# An antibody Fv against the MANSC domain of Kunitz-type protease inhibitor 1

The surface covered by this antibody, on the MANSC domain of human Kunitz-type protease inhibitor 1, consisted of largely hydrophobic strands and a neighbouring helix, bordered by polar and charged residues. All structures and binding changes described here were computational predictions, not experimental observations.

Target: GVPGFVLDTNASVSNGATFLESPTVRRGWDCVRACCTTQNCNLALVELQPDRGEDAIAACFLINCLYEQNFVCKFAPREGFINY

Starting Fv: VH: QVELVQSGAEVKKPGESLKISCKGSGYNLNFELIGWVRQAPGKGLEWMGEIDPRRGTTEYSPSFQGQVTISADKSISTAYLQWSSLKASDTAMYYCARIWRIDRIIDYWGQGTLVTVSS VL: DIALTQPASVSGSPGQSITISCTGTSSDVGRYDTISWYQQHPGKAPKLMIYEVNKRSSGVSNRFSGSKSGNTASLTISGLQAEDEADYYCSSYVDSLRIHVFGGGTKLTVL

Numbering runs sequentially along each chain. Antibody residues are marked heavy or light; unmarked residues belong to the target.

Initially, heavy F31 and CDR-H3 covered the hydrophobic patch around F19 and F61, while light CDR-L2 paired charges with D8 and R78. Each mutant was made from, and compared with, the best design so far, called the parent sequence.

## Light E52->I + K55->N

In CDR-L2, light E52 touched A76 and formed a salt bridge with R78, while light K55 paired with D8 and hydrogen-bonded to the F75 backbone. The mutations were predicted to diminish binding. Light I52 still touched A76, but light N55 only grazed D8. Losing both salt bridges probably accounted for the decline.

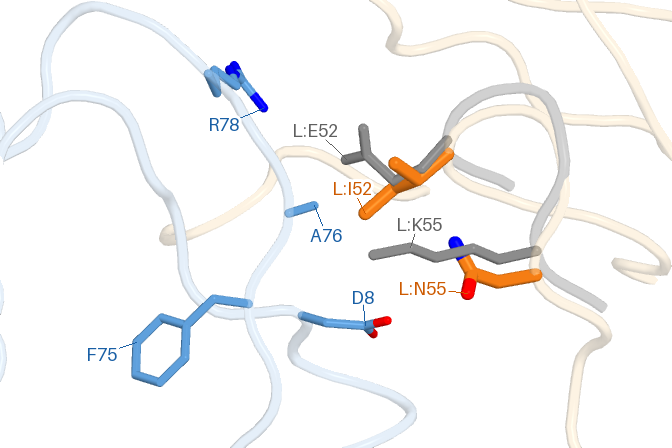
Light E52->I + K55->N near D8, F75, A76 and R78, with old side chains gray, new ones orange and target residues blue. Throughout, dashed lines are the polar contacts of just the one model drawn; the discussion ignores those that don't recur across predictions.

## Light Y51->W + S57->N

Framework residue light Y51 hydrogen-bonded to D8 and lay against N10, which light S57 of CDR-L2 brushed. Predicted binding diminished slightly. Those contacts survived and the tryptophan reached A11, but light E52 lost A76 and R78, perhaps disturbed by its bulkier neighbour.

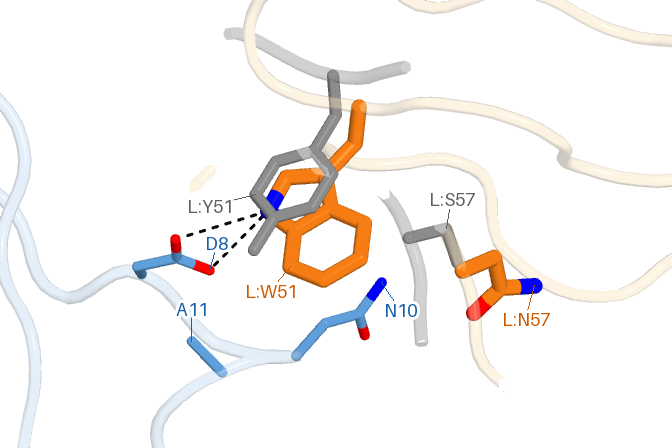
Light Y51->W + S57->N near D8, N10 and A11.

## Heavy R54->H

Heavy R54, in CDR-H2, hydrogen-bonded to the S22 backbone. Histidine was predicted to boost binding, and this mutant became the parent sequence. The bond persisted, heavy R101 gained a salt bridge with E47, and light K55 lost its bond to F75. The benefit of the shorter side chain may therefore have been indirect.

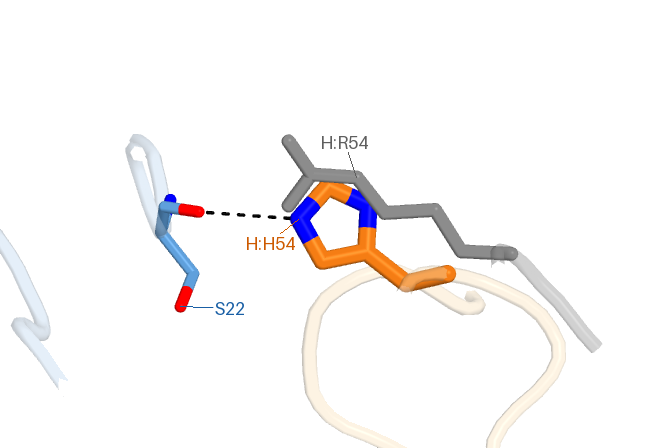
Heavy R54->H beside S22.

## Heavy W100->L

In CDR-H3, heavy W100 rested against T9 and F19. Leucine was predicted to diminish binding. It reached only T9, the antibody shifted, and heavy F31 lost L20, E21 and F61. The broad indole ring probably helped position the surrounding loops.

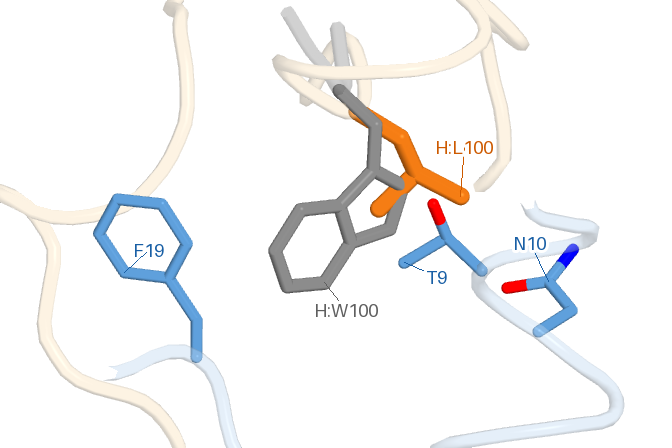
Heavy W100->L near T9, N10 and F19.

## Heavy D103->T

Heavy D103, also in CDR-H3, touched V6 and hydrogen-bonded to both the backbone and side chain of T9, with negatively charged D8 nearby. Its own backbone bonded to R78. Threonine was predicted to diminish binding sharply, and no reliable bound arrangement emerged. A hydroxyl probably could not replace the carboxylate's two acceptor oxygens at T9.

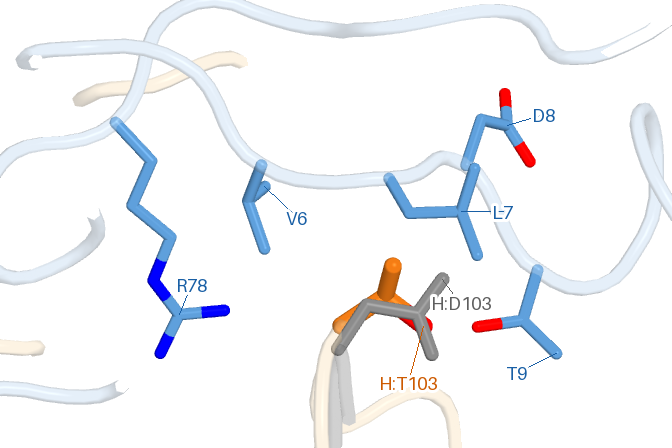
Heavy D103->T near V6, D8, T9 and R78.

## Heavy R55->I + D103->H

Heavy R55 of CDR-H2 hydrogen-bonded to S22, and heavy D103 held T9. Replacing both greatly diminished predicted binding. The antibody could not be placed with confidence, leaving new contacts unknown. Removing the aspartate may have sufficed, though the isoleucine was never tested alone.

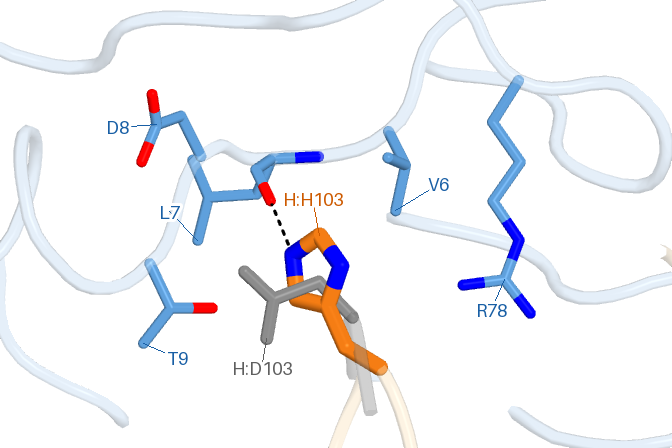
Heavy D103->H near V6, D8, T9 and R78.

## Heavy H54->R + R101->Y

Heavy H54 bonded to the S22 backbone, while heavy R101 of CDR-H3 paired with E47 and lay on F61. This combination was predicted to diminish binding severely, and its placement was uncertain. It undid the earlier gain and removed a charge partner for E47, so both mutations may have contributed.

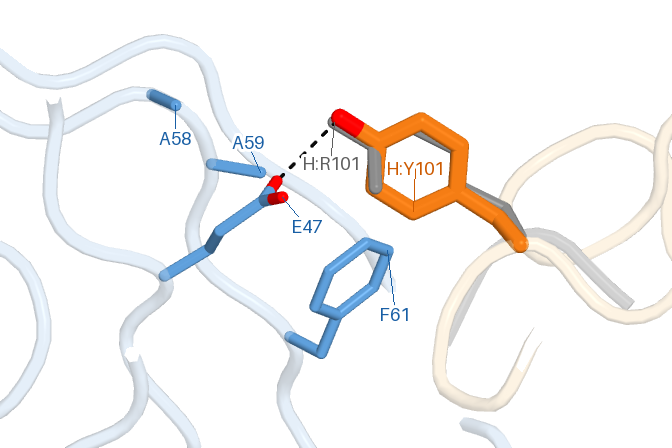
Heavy R101->Y near E47, A58, A59 and F61.

## Heavy W100->Q + D103->Y

Both original residues contacted T9, with heavy W100 also covering F19. Computed binding diminished steeply, and no dependable complex was obtained. Giving up aromatic packing and the carboxylate's hydrogen bonds together was the likely cause.

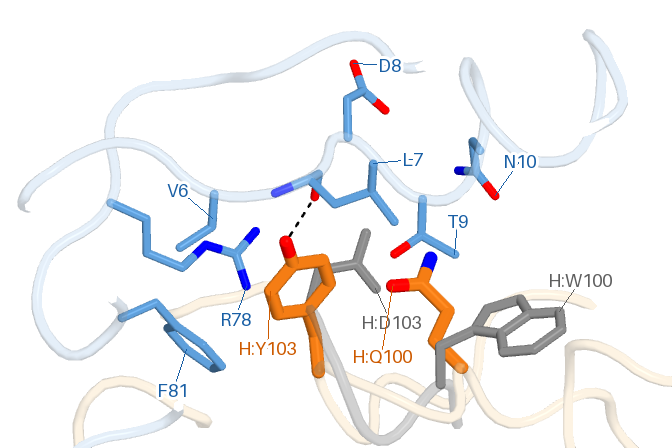
Heavy W100->Q + D103->Y near V6, D8, T9, N10 and R78.

## Heavy I102->M

Heavy I102 of CDR-H3 nestled among L7, T9, F19 and F61. Methionine was predicted to diminish binding, although it kept these contacts and added L45 and I63. A flexible chain may have cost more to immobilize than branched isoleucine; touching more residues need not mean fitting better.

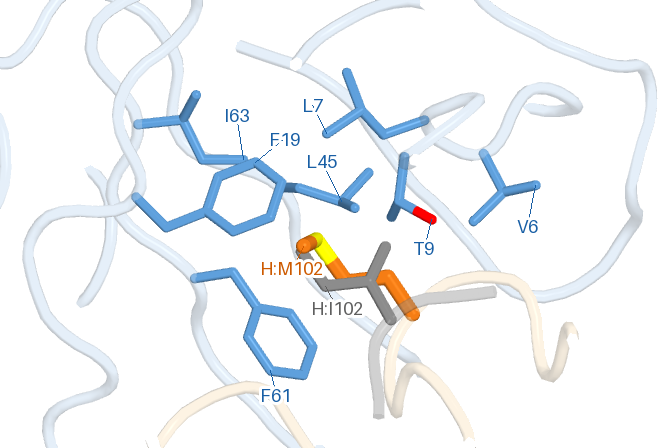
Heavy I102->M among L7, T9, F19, L45, F61 and I63.

## Heavy L29->I

Heavy L29, in CDR-H1, had no lasting contact with the target. The mutation diminished predicted binding. Isoleucine made none either, but heavy H54 lost its bond to S22. Branching nearer the backbone may have altered how the loops sat.

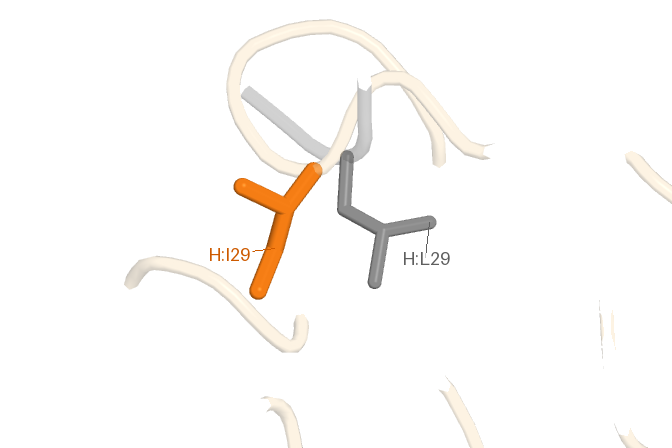
Heavy L29->I, with no target residue close enough to draw.

## Heavy N30->H + light T34->R

Heavy N30 of CDR-H1 only skimmed S22, as light T34 of CDR-L1 did R78. Together the mutations were predicted to diminish binding. Histidine gained contact with E21 and a bond to the S22 backbone. However, the new arginine pressed against R78, which lost its bonds to light E52 and heavy D103. Charge repulsion plausibly outweighed any gain.

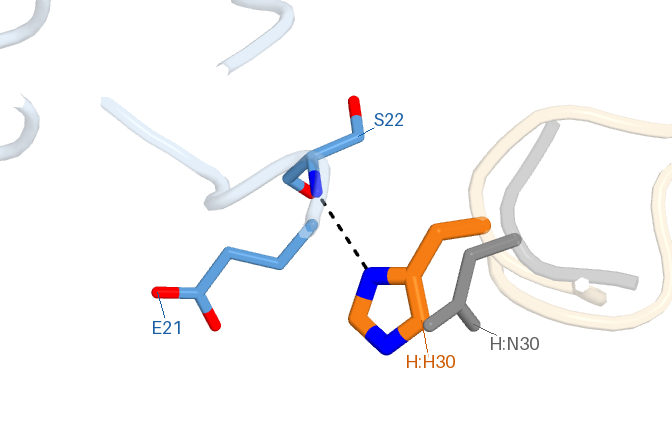
Heavy N30->H beside E21 and S22.

## Heavy N30->K + E32->V

Heavy N30 lightly touched S22, while heavy E32, in the same loop, made no consistent target contact. The pair was predicted to boost binding slightly and entered the parent sequence. Lysine formed a salt bridge with E21, whereas valine stayed off the target. Better charge complementarity was a plausible reason, but neither mutation was tested separately.

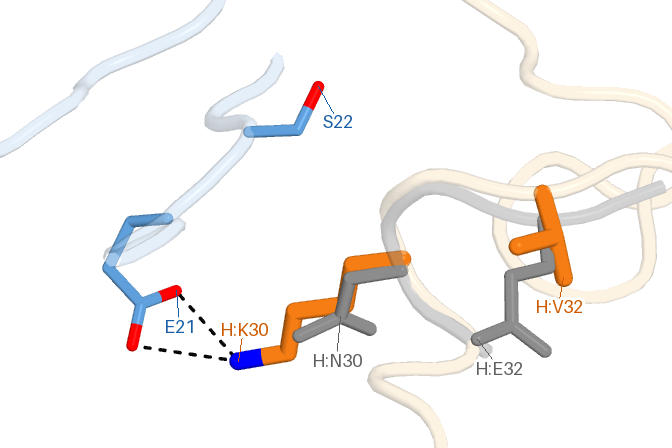
Heavy N30->K + E32->V near E21 and S22.

## Heavy P53->F + light D33->N

Neither heavy P53 in CDR-H2 nor light D33 in CDR-L1 steadily touched the target. The mutations gave a slight predicted boost to binding and were carried forward. The replacements also lacked steady contacts, but heavy H54 settled against S22, heavy R55 switched from S22 to the A58 backbone, and heavy R101 traded E47 for S22. These exchanges did not clearly explain the gain.

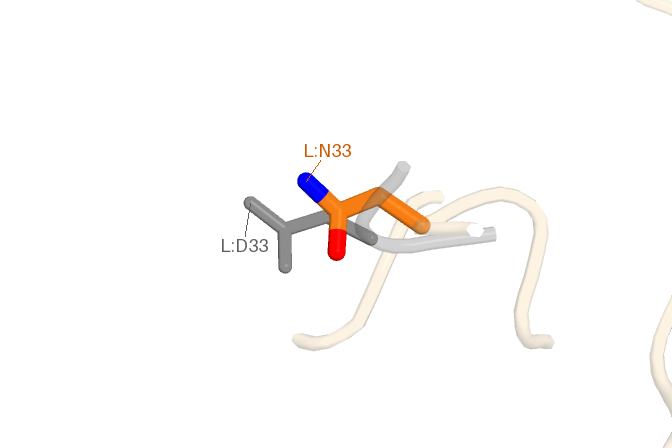
Light D33->N, with no target residue close enough to draw.

## Heavy R101->Y + D103->T

Heavy R101 now bonded to S22 and lay on F61, while heavy D103 still gripped T9. This mutant was predicted to diminish binding greatly. Tyrosine hydrogen-bonded to E47 and touched A59 and F61, but threonine kept only the backbone bond to R78. Losing T9 was the likely problem, consistent with the result for heavy D103->T alone.

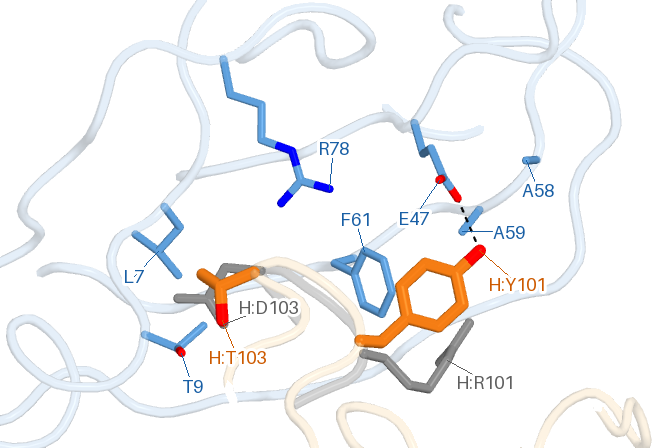
Heavy R101->Y + D103->T near T9, E47, A59, F61 and R78.

## The final design and what the target favored

The best design carried heavy N30->K + E32->V + P53->F + R54->H + light D33->N. Together these were predicted to boost binding greatly over the start, with moderate confidence in the modelled interface.

Final Fv: VH: QVELVQSGAEVKKPGESLKISCKGSGYNLKFVLIGWVRQAPGKGLEWMGEIDFHRGTTEYSPSFQGQVTISADKSISTAYLQWSSLKASDTAMYYCARIWRIDRIIDYWGQGTLVTVSS VL: DIALTQPASVSGSPGQSITISCTGTSSDVGRYNTISWYQQHPGKAPKLMIYEVNKRSSGVSNRFSGSKSGNTASLTISGLQAEDEADYYCSSYVDSLRIHVFGGGTKLTVL

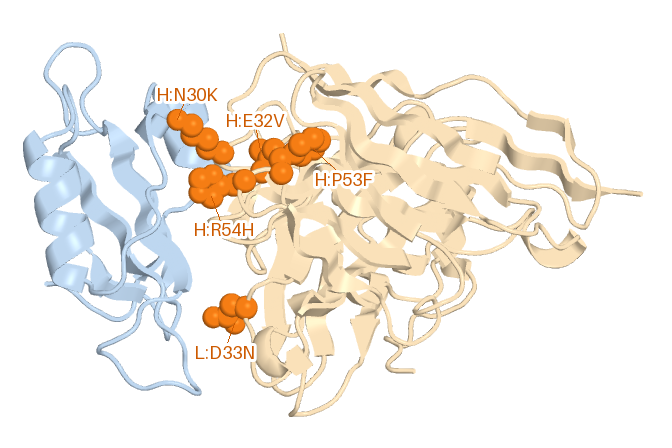
The final complex, with the target pale blue, the antibody pale orange and side chains that differ from the start as orange spheres.

The predictions favored keeping CDR-H3 intact: a large aromatic at heavy 100 over T9 and F19, a branched hydrophobe at heavy 102, and above all aspartate at heavy 103 to hydrogen-bond with T9, despite nearby D8. Support for heavy R101 was weaker, since it was never changed alone. Heavy F31, never mutated, completed the hydrophobic cover.

Around this core, the predictions favored histidine at heavy 54 beside S22, tentatively tyrosine at light 51, and complementary charges: heavy K30 for E21, light E52 for R78 and light K55 for D8. They disfavored mutants that removed those light-chain salt bridges, set a positive charge against R78, shrank heavy W100, or replaced heavy D103, and even the conservative swaps at heavy L29 and I102.